# Side-chain replacements in a minibinder against an ALF repeat-containing protein

The target is an ALF repeat-containing protein from *Streptomyces mirabilis*.

Target sequence: MATLIALVMVLGVDLRPAAAEGEALVYSRYDVVDAWEYGGPGVRGAAAVALVGSDADVQTFMAKELPDLEVEDLQVQVAQVMAIGGPAVRKAAGVALGGGEEELQAFLDDSFVPAYEEDLRVQVASVMAFGGPGVKKAASAALDGTADD

Starting minibinder sequence: SSPSPSGTPEERAARAEEVRRRMLALLQAHTAGRITSEEFDEAVDRLAAEFRDQPEAMRILEPYLHRR

Co-folded model of the target and the binder:
Amino acid sequence: MATLIALVMVLGVDLRPAAAEGEALVYSRYDVVDAWEYGGPGVRGAAAVALVGSDADVQTFMAKELPDLEVEDLQVQVAQVMAIGGPAVRKAAGVALGGGEEELQAFLDDSFVPAYEEDLRVQVASVMAFGGPGVKKAASAALDGTADD
Amino acid sequence: SSPSPSGTPEERAARAEEVRRRMLALLQAHTAGRITSEEFDEAVDRLAAEFRDQPEAMRILEPYLHRR
């Protein structure tokens, strides 16, 4: 679903004619509408401003602002996950935040779930070790529900 | 000298700014989920009808109209 914006942008750039006239606009307002429709919050906000702006604003948004905003939207998403995560999630998110788009995306796609599950297992084990009888019963039921399931 | 039938330059500039503000608000409302795609499309159609004699306004609205 998020891949539609990336495909449109790549195809648009590669298929554009050479700058034979010197006045050719590389990007159109149609490109901005596509970015707005499929982008994250930062992309959508800036795309809306660019759409109602000048032709030069469209070029600046597409060529300069959009790539950074795509990374920034991913950074915000990883940071939000980090803020509510346990130690393993925070560690993996912190590594991803030190990287670029590829590293951020890999965290969200590949690394988050295993780290979250590790934190969950540790949390349940801690509750079992230090809780009273009712807490131990509830934690054992939770481990049975998540074990092998 | 005779003024333009479409208004003074100051009146045209004020209307162009109004279109920018209203379109920006619609884009933001849709992004926030405050209006549906149908409500957004209808609002854009009403803007286009209201400002059809404003070339700058139509340049902003046209890409969305043609997308449908």

All structures and outcomes described here are computed predictions, and none has been tested by experiment.

## 1. Glu62Leu

Glu62Leu, in helix 3 of the binder, ranks lower than the starting design, which remains the template. Glu62 only grazes target Tyr30, yet with leucine the binder cannot be placed on the target with confidence. So faint a contact does not explain the loss.

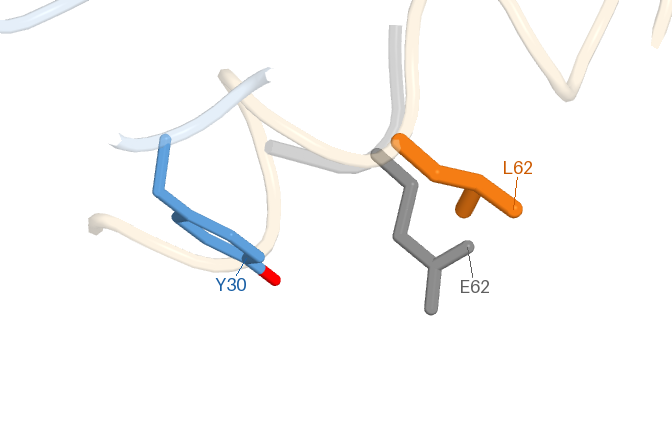
Glu62Leu overlaid on the template pose, with the old side chain in gray, the new one in orange and target Tyr30 in blue. Each close-up shows one of several predicted models, with close polar atoms joined by dashes; the text counts only contacts that most of the models share.

## 2. Pro63Leu

Computed binding goes down with Pro63Leu, and the template is unchanged. The proline, in helix 3, rests against target Arg29 and Tyr30, whereas the leucine variant has no reliable pose. Proline's compact ring and restricted backbone may both matter here.

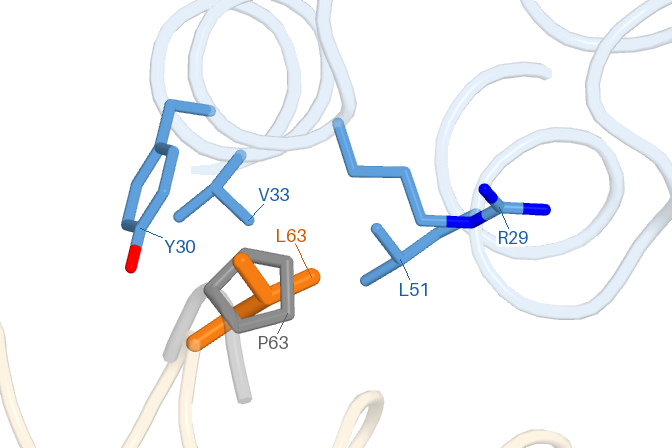
Pro63Leu beside target Arg29, Tyr30, Val33 and Leu51.

## 3. Thr31Val

Thr31Val, in helix 1, is expected to enhance affinity. Threonine forms a hydrogen bond with target Trp36 and lies against target Arg44. Valine has nearly the same shape, with a methyl group in place of the hydroxyl, so it gives up the hydrogen bond but packs against both residues. Nonpolar contact with the tryptophan appears to be worth more than the polar interaction. This variant becomes the template.

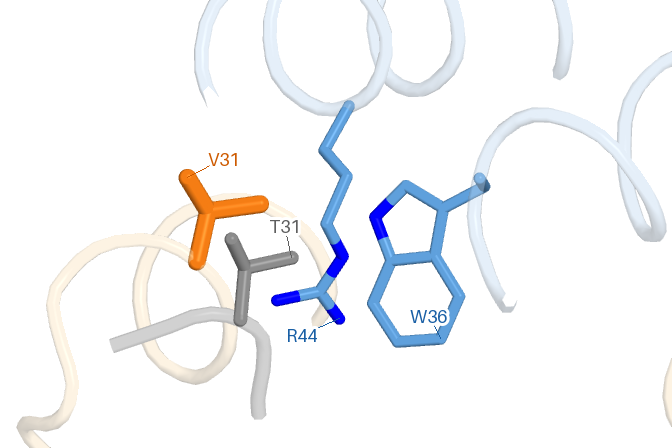
Thr31Val with target Trp36 and Arg44.

## 4. Tyr64Phe

Adding Tyr64Phe in helix 3 gives a better predicted binder. Tyrosine only brushes target Val33 and Trp36, while phenylalanine packs against both and also reaches target Leu51. Removing the hydroxyl probably lets the ring settle into this hydrophobic patch without burying a polar group. Binder Pro63 loses its contact with target Arg29, apparently an affordable cost. The template now carries Thr31Val and Tyr64Phe.

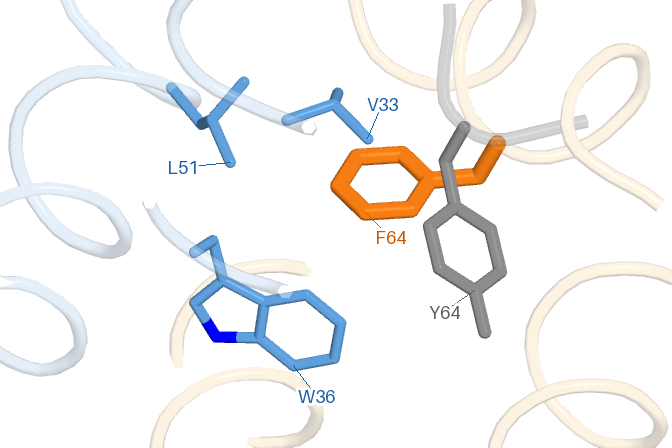
Tyr64Phe with target Val33, Trp36 and Leu51.

## 5. Met23Trp

The Met23Trp variant ranks far lower than the template and is discarded. Met23, in helix 1, lies against target Val52; with tryptophan, no dependable complex emerges. A rigid double ring is probably too bulky for a space that suits a slender, flexible chain.

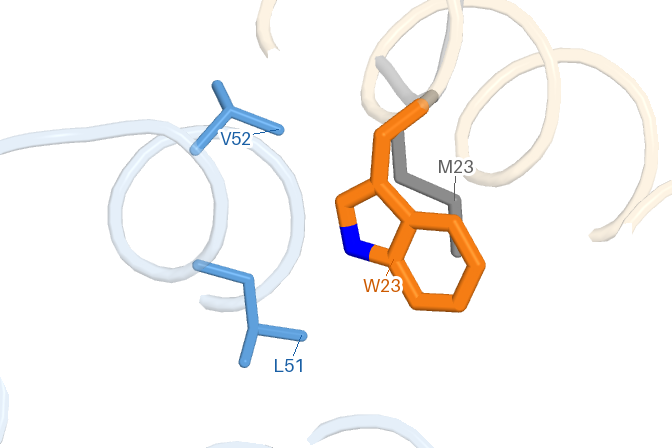
Met23Trp overlaid on the template pose, near target Leu51 and Val52.

## 6. Ala16Val

Ala16Val leaves computed binding about the same. Neither side chain makes a consistent contact with the target from this part of helix 1, so the added hydrophobic surface presumably has no partner there. The template keeps alanine.

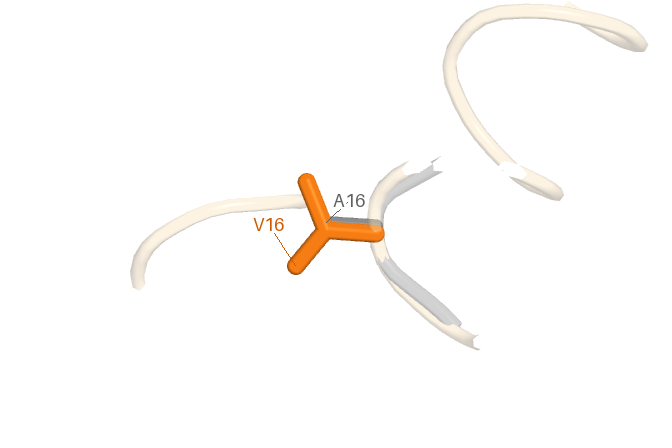
Ala16Val in the variant's pose, with no target residue near enough to be drawn.

## 7. Phe40Thr

Phe40Thr, in helix 2, ranks about level with the template and is not adopted. Phenylalanine packs against target Trp36, which the smaller threonine scarcely reaches. Elsewhere, binder Pro63 gains contact with target Arg29, and binder Arg67 with target Val33. These gains may offset the loss, or the phenyl ring may contribute little in the first place.

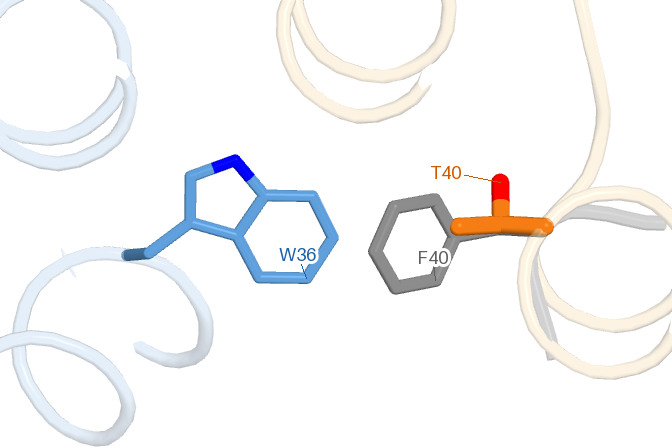
Phe40Thr in the variant's pose, beside target Trp36.

## 8. Pro63Gly

With Pro63Gly, computed binding goes down sharply. The template's proline sits against target Tyr30, but the glycine variant has no well-defined placement. Glycine removes the ring and frees the backbone, and either change could unsettle this part of helix 3. Proline stays.

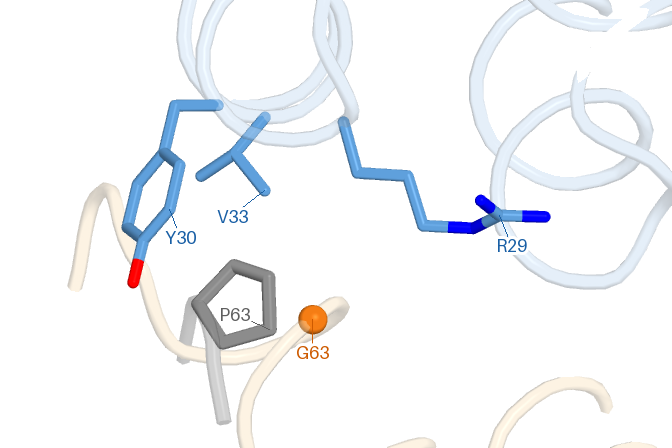
Pro63Gly overlaid on the template pose, with target Arg29, Tyr30 and Val33.

## 9. Pro63Asn

Pro63Asn makes a much poorer predicted binder and is set aside. Where proline meets target Tyr30 in the template, asparagine leaves the whole pose uncertain. Its polar amide seems no substitute for a rigid, nonpolar ring next to an aromatic side chain.

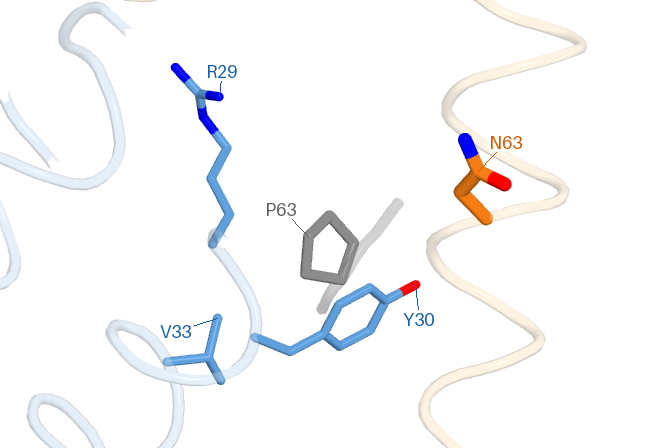
Pro63Asn overlaid on the template pose, with target Arg29, Tyr30 and Val33.

## 10. His30Val

His30Val, in helix 1, is expected to reduce affinity greatly. In the template, histidine packs against target Trp36 and forms a hydrogen bond with target Arg44. Valine keeps the tryptophan contact, but its side chain cannot form that bond. The binder shifts, and its Pro63 picks up target Arg29.

The histidine, which is retained, probably helps to orient the binder. Compare binder position 31, where trading a hydrogen bond for valine is favorable: neighboring polar groups can differ widely in value.

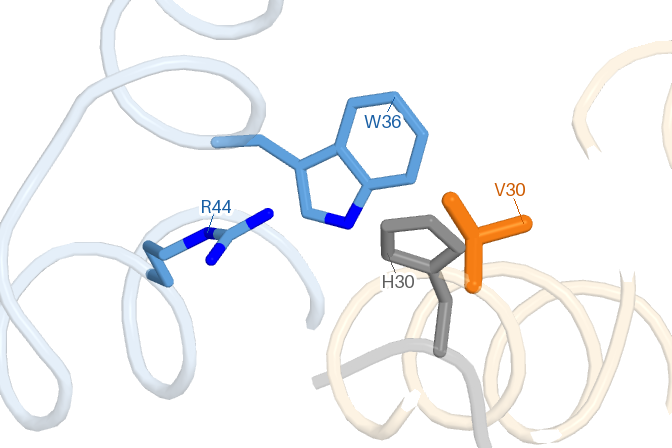
His30Val with target Trp36 and Arg44.

## 11. Leu27Val

The Leu27Val replacement ranks far lower and is not kept. From helix 1, leucine touches target Trp36, Ala48 and Leu51 together, whereas the valine variant cannot be docked with confidence. Valine is also hydrophobic, but it is shorter and branches next to the backbone, so it probably cannot span this patch.

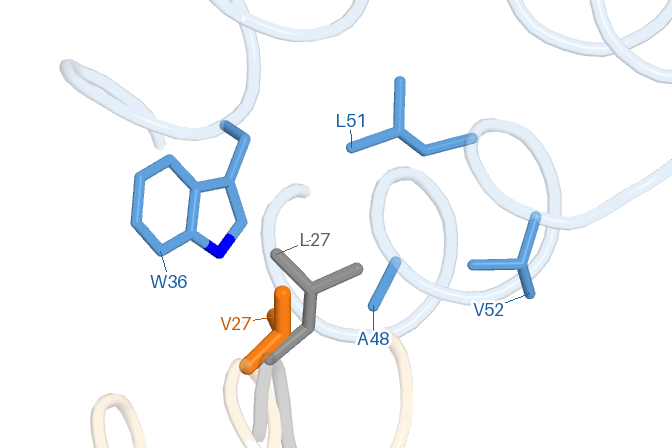
Leu27Val with target Trp36, Ala48, Leu51 and Val52.

## 12. Glu62Ala

Predicted affinity is essentially unchanged by Glu62Ala, and the template keeps glutamate. Both residues make only glancing contact with target Tyr30. The negative charge therefore seems dispensable, which suggests that the drop with Glu62Leu comes from something leucine introduces, perhaps its hydrophobic bulk.

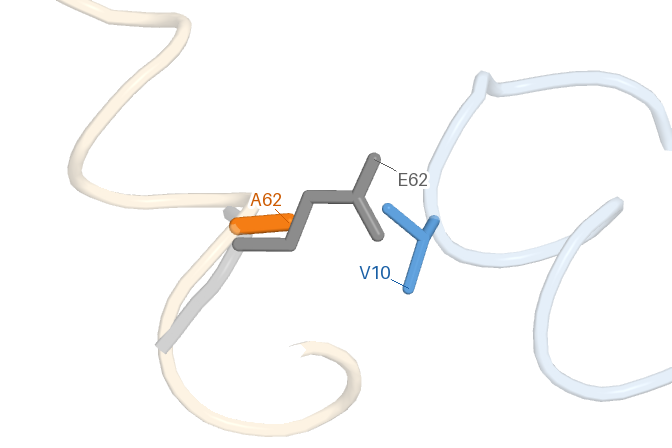
Glu62Ala in the variant's pose, with target Val10.

## 13. Pro63Phe

A far poorer predicted binder results from Pro63Phe. Phenylalanine reaches target Arg29, Tyr30 and Val33, whereas proline touches only Tyr30, so the contacts alone do not account for the result. Since leucine, glycine and asparagine also rank lower, proline's effect on local shape probably matters more than the extent of contact. It remains in the template.

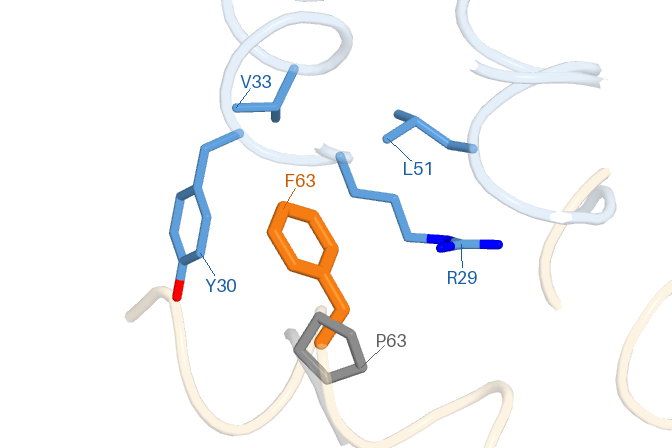
Pro63Phe in the variant's pose, with target Arg29, Tyr30, Val33 and Leu51.

## 14. Leu27Phe

Computed binding goes down steeply with Leu27Phe, so leucine stays. The ring keeps leucine's contacts with target Ala48 and Leu51 but exchanges target Trp36 for Val52. Binder Met23 also loses its own contact with that valine. The larger side chain appears to point away from the tryptophan and crowd out a neighbor.

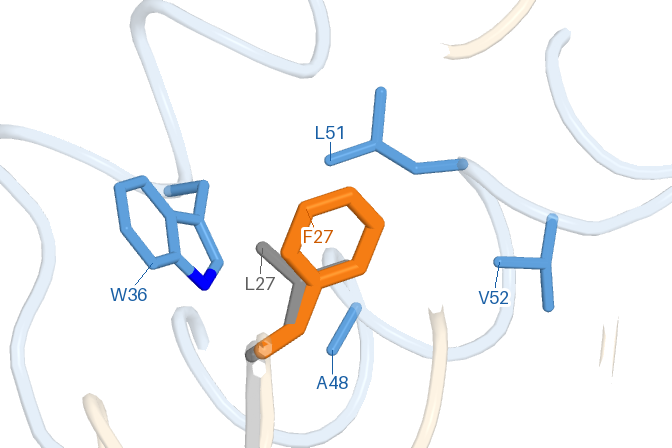
Leu27Phe with target Trp36, Ala48, Leu51 and Val52.

## 15. Phe40Met

Phe40Met ranks about the same as the template and is not carried forward. Methionine, like phenylalanine, lies against target Trp36. Binder Pro63 and Arg67 gain contacts with target Arg29 and Val33, respectively, while binder Phe64 loses target Leu51. As with threonine, an aromatic ring seems unnecessary here.

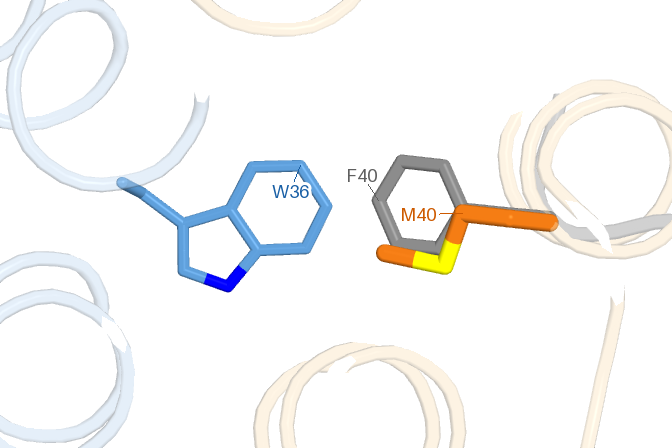
Phe40Met beside target Trp36.

## 16. His66Glu

His66Glu, in helix 3, has little effect on expected affinity. Histidine just skims target Tyr30, whereas glutamate packs against it and forms a hydrogen bond with it. The cost of drawing a carboxylate away from water may cancel the benefit. The template is unchanged.

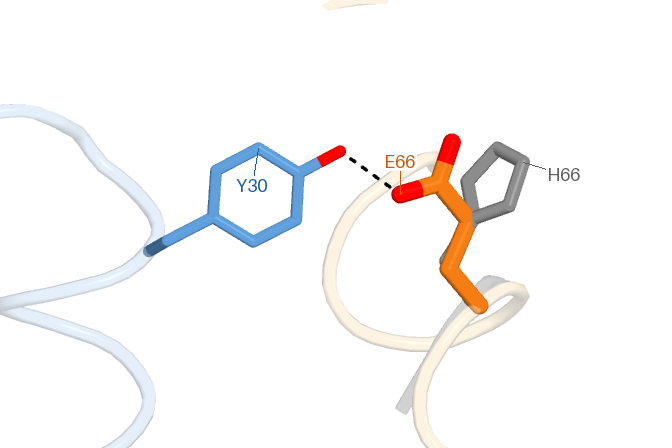
His66Glu beside target Tyr30.

## 17. Phe40Arg

With Phe40Arg, the variant ranks far lower and is rejected. Arginine retains little of phenylalanine's contact with target Trp36. Binder Phe64 also loses that tryptophan, and binder His30 loses its hydrogen bond to target Arg44, although binder Pro63 and Arg67 gain the same contacts as with Phe40Thr.

Threonine gives up similar packing at position 40 without penalty. The likelier cause is therefore arginine's long, positively charged side chain, which may disturb its neighbors or repel target Arg44.

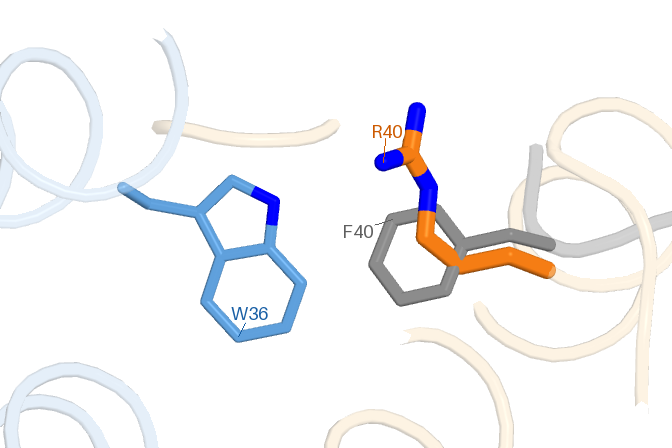
Phe40Arg beside target Trp36.

## 18. Leu27Ile

Leu27Ile is expected to reduce affinity severely and is not adopted. Leucine's fit against target Trp36, Ala48 and Leu51 gives way to an uncertain pose. The two residues are isomers, so the position of the branch appears to matter even when size and hydrophobicity are matched.

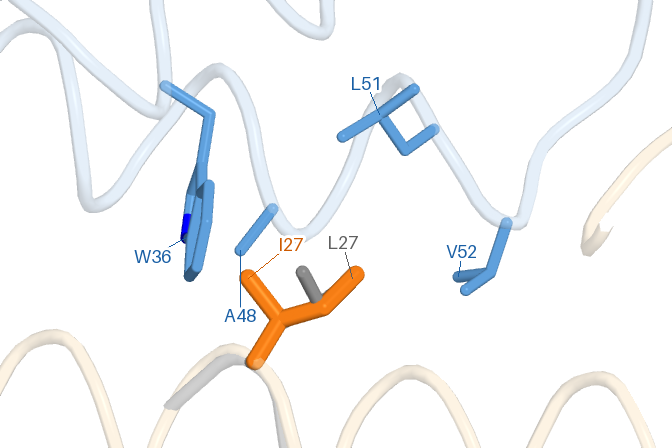
Leu27Ile overlaid on the template pose, with target Trp36, Ala48, Leu51 and Val52.

## What the target wants from a binder

The best design carries Thr31Val and Tyr64Phe. It ranks far higher than the starting design, and its interface is predicted with moderate confidence.

Final sequence: SSPSPSGTPEERAARAEEVRRRMLALLQAHVAGRITSEEFDEAVDRLAAEFRDQPEAMRILEPFLHRR

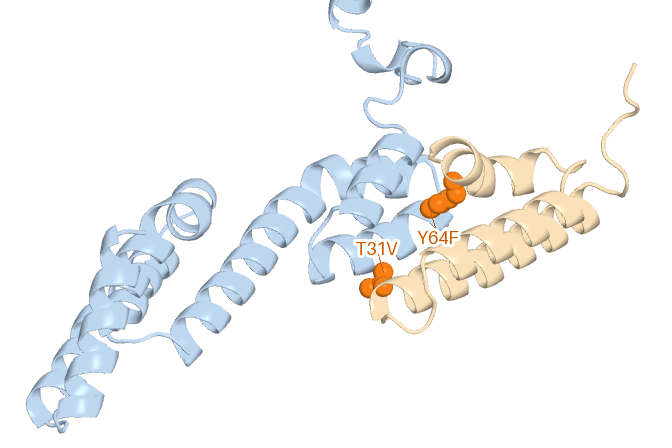
The final complex, with the target in pale blue, the binder in pale orange and the Thr31Val and Tyr64Phe side chains as orange spheres.

The predictions favor closely fitted nonpolar side chains over the target's helical surface around Val33, Trp36, Ala48, Leu51 and Val52. In binder helix 1, this means leucine at position 27, valine at 31 and a slender residue such as methionine at 23, with His30 supplying a hydrogen bond to target Arg44. In helix 3, they favor Pro63 against target Tyr30 and Phe64 on the hydrophobic patch.

Other modelled contacts are untested by replacement. Binder Arg20 forms a hydrogen bond to the backbone of target Val52, binder Leu24 covers target Ala48, Val49 and Val52, and binder Arg67 makes a salt bridge with target Glu37.

The binder tolerates valine at 16, threonine or methionine at 40, alanine at 62 and glutamate at 66, all without predicted gain. The predictions argue against reshaping Leu27, replacing Pro63, or introducing tryptophan at 23, valine at 30, arginine at 40 or leucine at 62. Both predicted gains come from removing a hydroxyl beside target Trp36 while largely preserving the shape of the side chain.